# Side-chain preferences at the interface of a minibinder with CheW

The starting design is a helical minibinder of 88 residues that rests its first and third helices against the chemotaxis protein CheW from Gammaproteobacteria, at a site formed largely by strands. All structures and outcomes described here are predictions, with no affinity measurements behind them.

Target sequence: MPVPAPPAMEKRASPADLFEIVIVRAGTALFAIDIQAAVEIRGLEAFGPADRNGRPTLEVRGQPLPVVDLRRMSGQAAFDGGSPAMLLINAGTATLALAVDEVLEIETPDASARVPERAAGRSFGFCSRHIQLDPARSAALIEPVALLGALAAPE

Starting design: MSNDEVRRRLKKRFRELVEINQKPRISEADVRKLEEVKRDLEILEAEIDRQLANMGKASPEQQEFNVEFRLLLDISKKLLENLIERAQ

Computed backbone of the complex, before any changes:
């Protein structure tokens, strides 16, 4: 009975190594979100009233959530007045409504298949690394707290 | 039902939901698909509830599967509900 620490027990110690991820597309960019941060998927939405900083909101069950335009965050032309899909995520102190072109699928990537961000394509400050989906495509893993922080940072 | 089969079926149904979600308008055929998905999600939920009832002997791998499956099930059910509301 004192044979602790079998390798299988230790492989559960790092959430970053074993997780399901939600894949979304904003323009030409693919992003991944840990399913533990995913709250809700919505379809075609018009953006609601902007807050004092000009950032659109989405009213969900009476609460205005900040809309994060992932096209704009990735250096592409912003959505105009709405988006075909929304992914609501928990960013710690706030729930964010990610405006995206498409929610694609859920993946269970093998930890050994993860590729350094440089080798997998575009780099964004609110993302930690890239996840290879197939030989031609990779997704940038969003860090929800870093994304929230990026919204507060002045330009 | 094996964990692999549960995961495969749930991911298949999730993919069907997100495909319908991309449509600007939900057709009668889409409504029939949503009803089919609803029934399958109920079957999959019952399977995970059965596995949770046996949790006293669950391996760490089975425990992790149950947590991740519940998350995927919950987000799929909420998307299904949103699509059904949009179709009405």
């Amino acid at each position: 009975m004192p044979v602790p620490a079998p390798p299988a027990m230790e492989k559960r110690a790092s959430p970053a190594d074993l997780f399901e991820i939600v894949i979304v597309r904003a323009g030409t960019a693919l992003f991944a979100i840990d399913i533990q941060a995913a709250v809700e998927i919505r379809g075609l939405e018009a953006f609601g009233p902007a807050d004092r900083n000009g950032r659109p909101t989405l009213e969900v069950r009476g609460q205005p959530l900040p809309v994060v335009d992932l096209r704009r965050m990735s250096g592409q032309a912003a959505f105009d007045g709405g988006s075909p899909a929304m992914l609501l995520i928990n960013a710690g102190t706030a729930t964010l409504a990610l405006a995206v072109d498409e929610v694609l699928e859920i993946e269970t990537p093998d930890a050994s298949a993860r590729v350094p961000e440089r080798a997998a394509g575009r780099s964004f400050g609110f993302c930690s690394r890239h996840i290879q989906l197939d030989p031609a495509r990779s997704a940038a893993l969003i860090e929800p707290v870093a994304l929230l922080g990026a919204l507060a940072a002045p330009e | 039902m094996s964990n692999d089969e549960v995961r495969r079926r749930l991911k298949k149904r999730f993919r069907e939901l997100v495909e319908i979600n991309q449509k600007p308008r939900i057709s009668e055929a889409d409504v029939r698909k949503l009803e089919e998905v609803k029934r399958d999600l109920e079957i999959l939920e019952a399977e995970i509830d059965r596995q949770l009832a046996n949790m006293g002997k669950a391996s760490p791998e089975q425990q992790e599967f149950n947590v991740e499956f519940r998350l995927l099930l919950d987000i799929s059910k909420k998307l299904l509900e949103n699509l059904i509301e949009r179709a009405q």

On binder helix 1, Arg7 and Lys11 form salt bridges with target Glu20, and Arg15 pairs with target Glu105. Binder Phe14 and Val18 cover a patch that includes target Ile41, Val103 and Ile106, while binder Asn21 and Gln22 hydrogen-bond to the target backbone. Helix 3 lays Leu71, Leu72, Ile75 and Leu79 across the adjoining surface, and its Lys78 and Asn82 meet target Glu40. Each mutant is compared with the baseline, the best design up to that point.

## The hydrophobic patch and its charged border

The double mutant Glu64Phe + Leu79Met ranks lower than the starting design and is set aside. On helix 3, Glu64 has no persistent partner, whereas the phenylalanine reaches target Arg12 and Phe19. Met79 touches target Ile41, as the leucine does. Elsewhere, binder Gln22 and Asn82 lose their hydrogen bonds to the target backbone. These losses may outweigh the added contact, although neither replacement can be blamed individually.

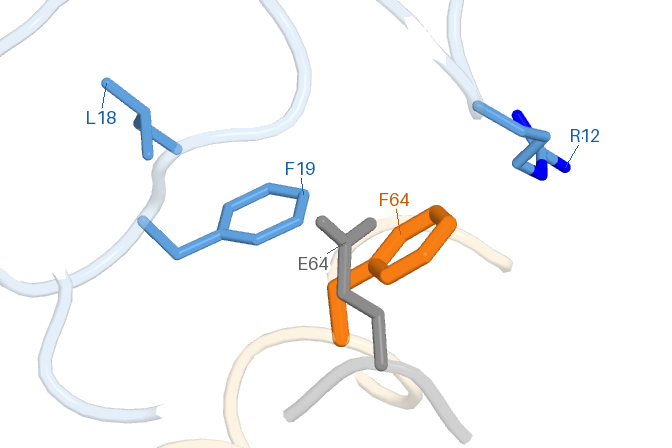
Glu64Phe beside target Arg12, Leu18 and Phe19, with the old side chain in gray, the new one in orange and target residues in blue. Only one of the repeated predictions is pictured each time, with dashes for its possible hydrogen bonds; the text goes by what most predictions agree on, which may be fewer bonds.

Arg15Ile is predicted to diminish binding severely. A short, branched hydrocarbon cannot reproduce the salt bridge from helix 1 to target Glu105. The mutant has no reliable modelled placement on CheW, so the missing charge pair is a likely cause but remains an inference.

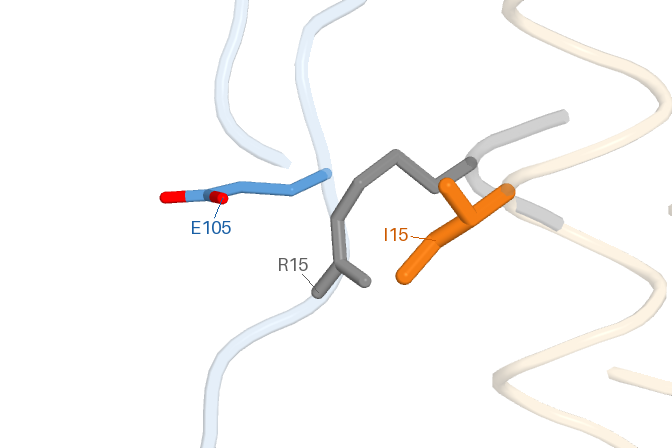
Arg15Ile and target Glu105.

Arg15Lys, at the same position, comes out ahead in the prediction and becomes the baseline. Lysine keeps the salt bridge to target Glu105. Together with the isoleucine result, this suggests that a positive charge matters here, though the contacts do not explain why lysine is preferred to arginine.

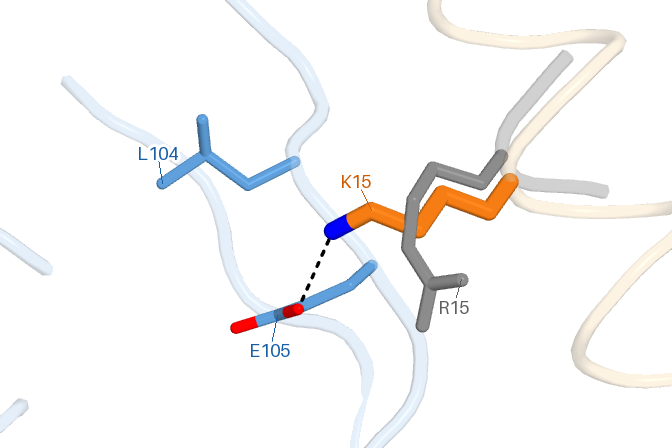
Arg15Lys with target Leu104 and Glu105.

Phe14Met underperforms in silico by a wide margin. The phenylalanine ring spans target Ile41, Glu105 and Ile106, of which methionine retains only Ile106. Binder Leu72 gains contact with target Ile35, but Lys15, Val18 and Gln22 on helix 1 lose interactions with target Glu105, Val103 and Asp101, respectively. The broad, rigid ring probably seats this whole stretch of helix in a way that a flexible chain cannot.

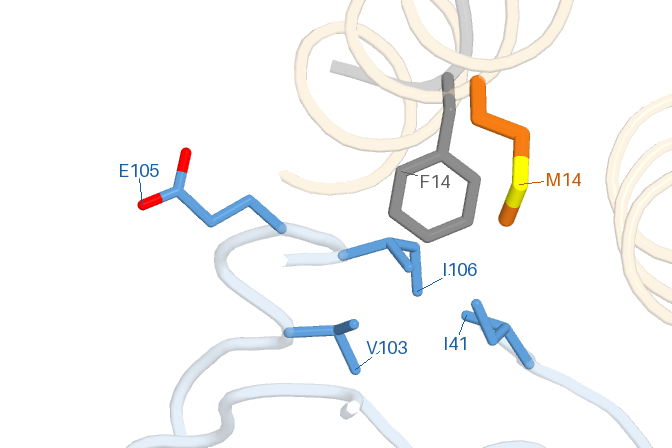
Phe14Met among target Ile41, Val103, Glu105 and Ile106.

The charge reversal Lys78Glu, on helix 3, is predicted to be harmful. Lysine lies against target Glu40, with the similarly positive target Arg61 nearby. Glutamate removes that like-charge pairing but creates another with Glu40, and binder Asn82 loses its hydrogen bonds to target Glu40 and the Ile41 backbone. Of the target's neighboring charges, Glu40 appears to matter more at this position.

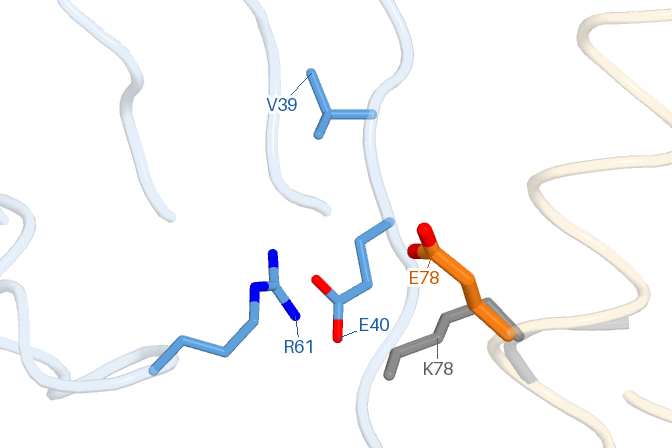
Lys78Glu near target Val39, Glu40 and Arg61.

Phe14Tyr + Val18Ile ranks far lower than the baseline and yields no trustworthy bound arrangement. Both replacements enlarge helix 1 side chains that face target Ile41, Val103 and Ile106, adding a hydroxyl at one position and a carbon at the other. Crowding or burial of the polar hydroxyl could be responsible, but the two effects cannot be separated.

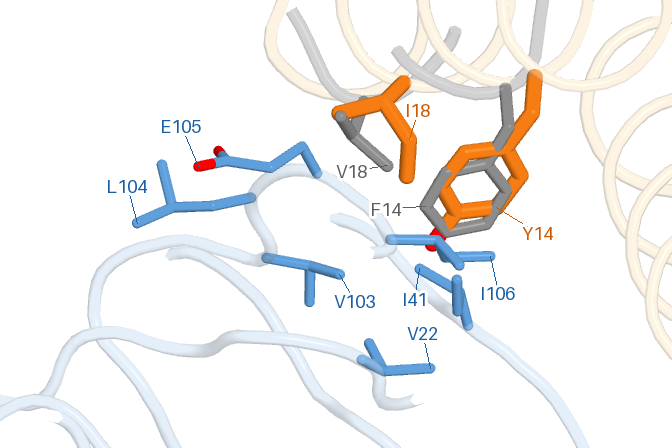
Phe14Tyr + Val18Ile facing target residues that include Ile41, Val103 and Ile106.

With Asn21Tyr, the design falls well behind in the prediction. In the baseline, this helix 1 asparagine only grazes target Ile41, Arg42, Gly43 and Ala85, and with tyrosine the binder cannot be placed with confidence. Light contact need not imply spare room: an aromatic ring may be too large so close to the target backbone.

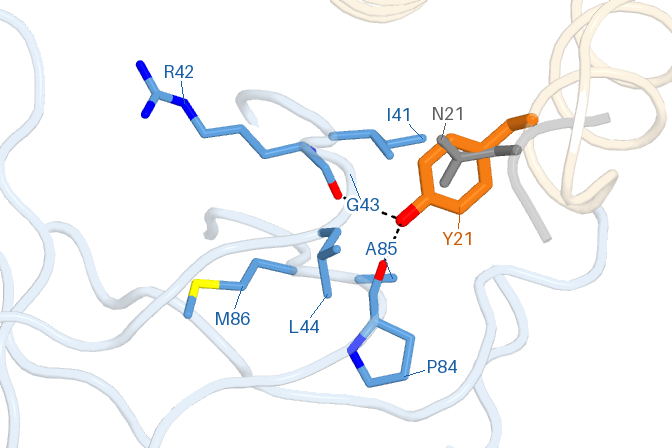
Asn21Tyr with surrounding target residues, including Ile41, Arg42, Gly43 and Ala85.

## Around target Glu20, Ile35 and Gln36

Leu72Met is predicted to boost binding and joins Lys15 in the baseline. From helix 3, leucine contacts target Ile106, while methionine also extends to target Glu20 and Ile35. Binder Phe14 additionally picks up target Val103. The longer, unbranched chain plausibly follows this surface more closely.

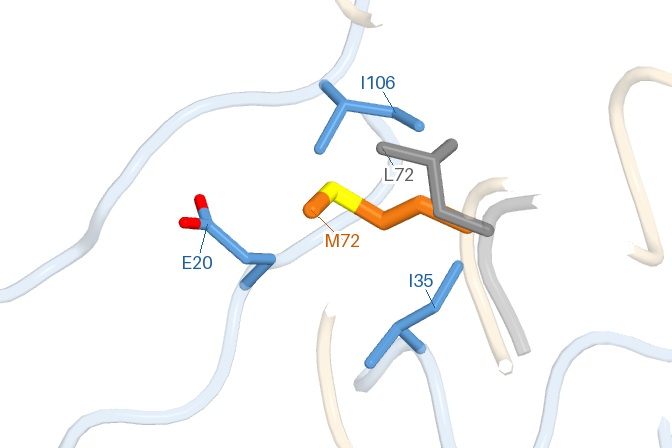
Leu72Met with target Glu20, Ile35 and Ile106.

Arg7Leu + Leu79Phe underperforms heavily in silico. Leu7 gives up the salt bridge to target Glu20 and finds no lasting substitute, while Phe79 stays on target Ile41 with greater bulk. The binder shifts: its Gln22, Glu68 and Asn82 make new contacts, but its Lys11 parts from target Glu20 and Ile106, and its Asn21 loses a hydrogen bond to the backbone of target Gly43. The larger ring may force this movement, although the lost charge could also contribute.

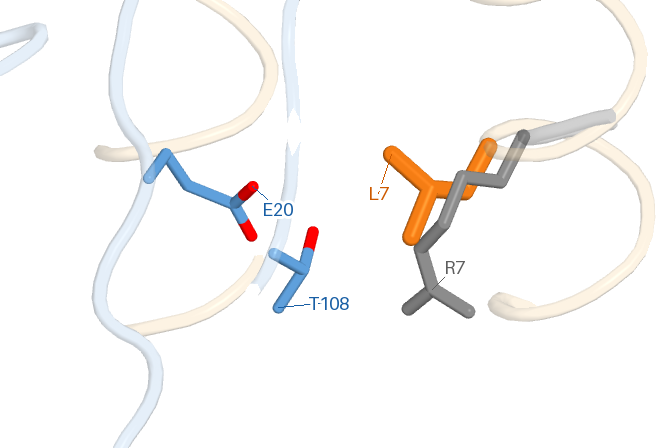
Arg7Leu beside target Glu20 and Thr108.

Phe65Ile + Leu71Ala outperforms the baseline in silico, and both helix 3 replacements are carried forward. Position 65 has no stable target contact with either residue, and alanine at 71 still touches target Ile35 and Gln36. Nearby, binder Glu68 now rests against target Gln36 and hydrogen-bonds to it, exchanging an unfavorable approach to target Glu20 for one to Asp34. Binder Lys11 loses its salt bridge to target Glu20. Smaller side chains may let the helix settle better, but neither replacement can take the credit alone.

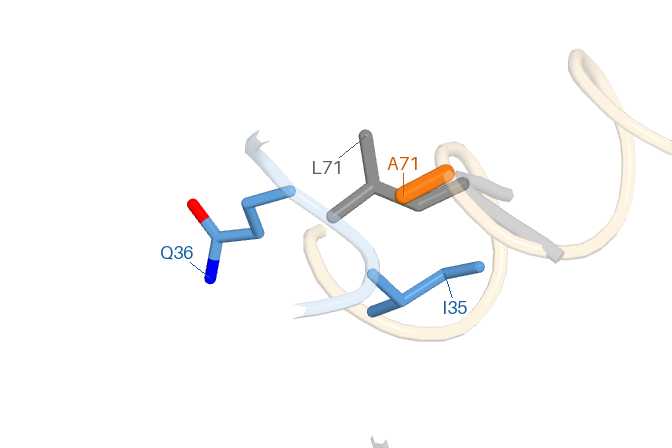
Leu71Ala next to target Ile35 and Gln36.

Arg7Asn is predicted to be harmless but offers no advantage, so the baseline stands. The salt bridge to target Glu20 becomes a hydrogen bond. Meanwhile, binder Lys11 regains its own bridge to that glutamate and touches target Glu107, which may compensate.

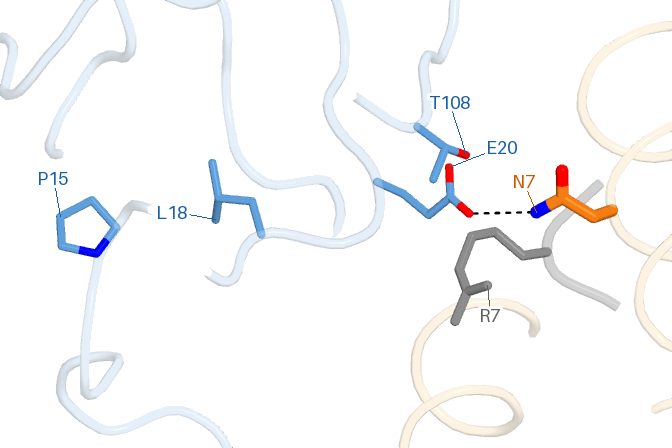
Arg7Asn with target Pro15, Leu18, Glu20 and Thr108.

Arg7Met ranks about level with the baseline and is not retained. Methionine leans on target Glu20 without pairing with its charge. Binder Lys11 again reaches target Glu107, and binder Glu68 lies near the like charge of target Glu20. The salt bridge from position 7 thus seems dispensable in this background, which hints that Phe79 contributes to the poor showing of Arg7Leu + Leu79Phe.

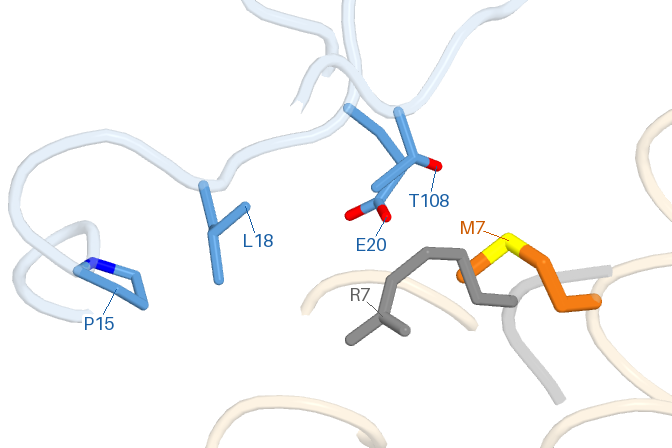
Arg7Met with target Pro15, Leu18, Glu20 and Thr108.

## The target strand from Asp101 to Ile106 and the flank of helix 3

Val18Met is predicted to diminish binding. Valine sits against target Val103 and Leu104, whereas methionine keeps Val103 but trades Leu104 for Ile41. Binder Asn82 also loses its hydrogen bond to the backbone of that isoleucine. The longer side chain may intrude on the region where helix 3 meets the target.

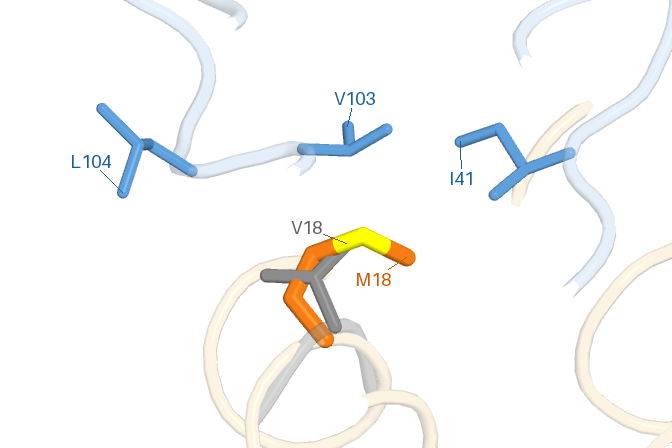
Val18Met among target Ile41, Val103 and Leu104.

Gln22Tyr leaves predicted binding essentially unchanged, and glutamine stays in the baseline. Tyrosine preserves the contact with target Glu102 but lacks the hydrogen bond to the backbone of target Asp101. Either that bond contributes little or the ring's surface makes up for it.

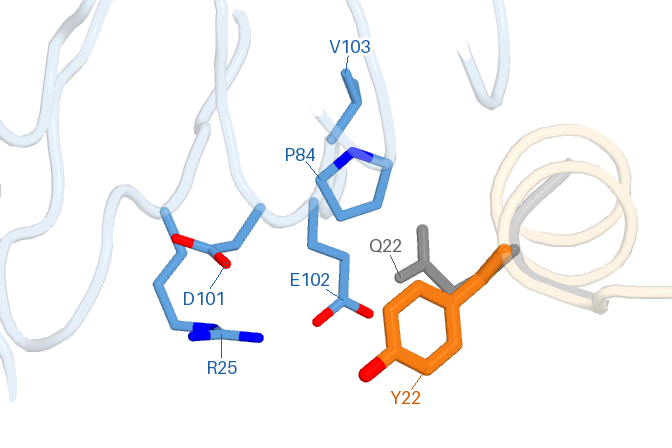
Gln22Tyr near target residues that include Asp101, Glu102 and Val103.

Ile65Leu comes out even in the prediction and is not adopted. Neither isomer engages the target consistently, which fits the indifference to branching at this helix 3 position. A hydrogen bond appears between binder Glu64 and target Gln36 without evident benefit.

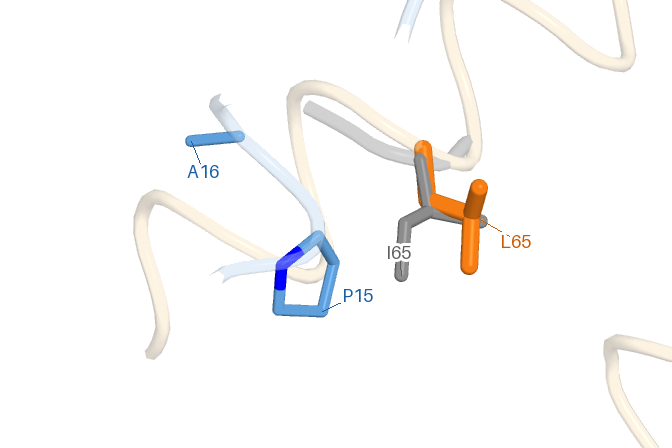
Ile65Leu with target Pro15 and Ala16.

Met72Ile performs on a par with the baseline in silico, so methionine remains. In this background methionine contacts target Glu20 and Ile106, and isoleucine reaches both as well as Ile35. Since a shorter, branched residue does equally well, length alone is unlikely to explain the earlier advantage of methionine over leucine. The detailed fit of the side chain probably matters more.

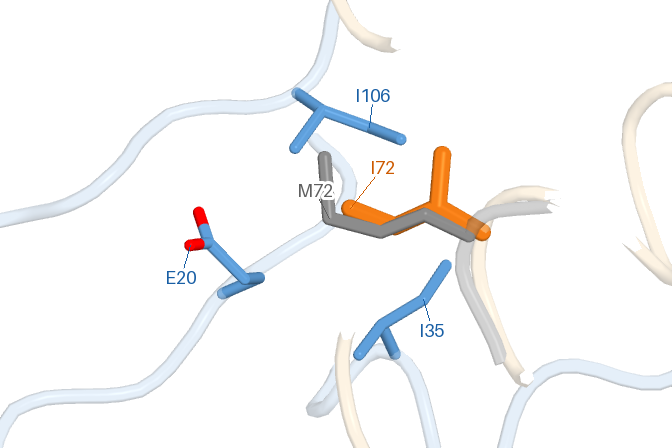
Met72Ile with target Glu20, Ile35 and Ile106.

Val18Met + Gln22His ranks lower than the baseline. Met18 again exchanges target Leu104 for Ile41. His22 stays against target Glu102 and hydrogen-bonds to it and to the Val103 backbone, in place of the bond to Asp101, while binder Ile65 gains contact with target Leu18. Because Val18Met is unfavorable alone, it is the likelier cause, and the new polar contacts do not rescue it.

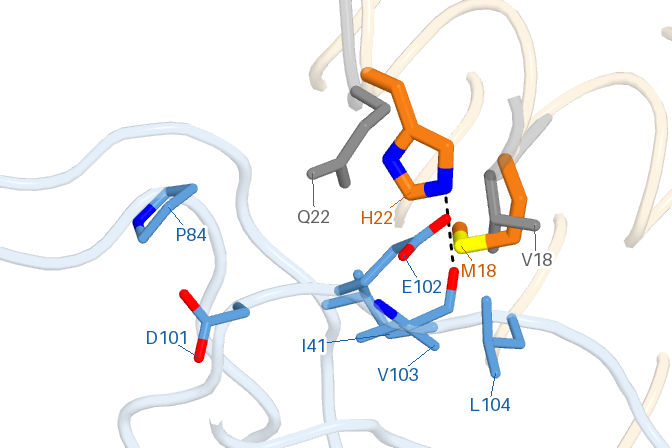
Val18Met + Gln22His with target residues that include Ile41, Asp101, Glu102, Val103 and Leu104.

## The interface as a whole

The best design of the series carries Arg15Lys + Phe65Ile + Leu71Ala + Leu72Met. It ranks far higher than the starting design, and its interface is predicted with confidence.

Final design: MSNDEVRRRLKKRFKELVEINQKPRISEADVRKLEEVKRDLEILEAEIDRQLANMGKASPEQQEINVEFRAMLDISKKLLENLIERAQ

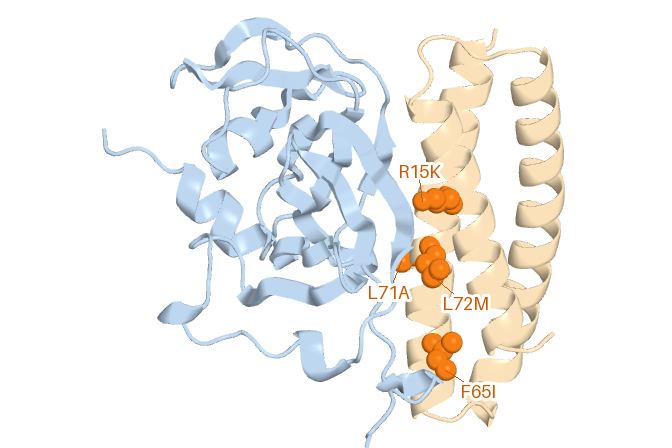
The final complex, with CheW in pale blue, the binder in pale orange and the side chains that differ from the start as orange spheres.

The predictions favor a binder that covers target Ile41, Val103 and Ile106 with closely fitted nonpolar side chains. On helix 1, this means phenylalanine at 14 and a compact valine at 18. On helix 3, it means methionine or isoleucine at 72, alongside Ile75 and Leu79, with alanine sufficient at 71 when paired with an aliphatic residue at 65. Around this core, the favored binder has lysine at 15 for target Glu105, lysine at 78 beside target Glu40, and small amides at 21 and 82 that hydrogen-bond to the target backbone. The roles of binder Lys11, Glu68, Ile75 and Asn82 rest on modelled contacts alone, since none is replaced.

Binder positions 7 and 22 tolerate quite different side chains. The predictions disfavor a nonpolar residue in place of the charge at 15, loss of the ring at 14, an acid at 78 and extra bulk at 18 or 21. Tyrosine at 14 and methionine or phenylalanine at 79 are also suspect, although they appear only in double mutants.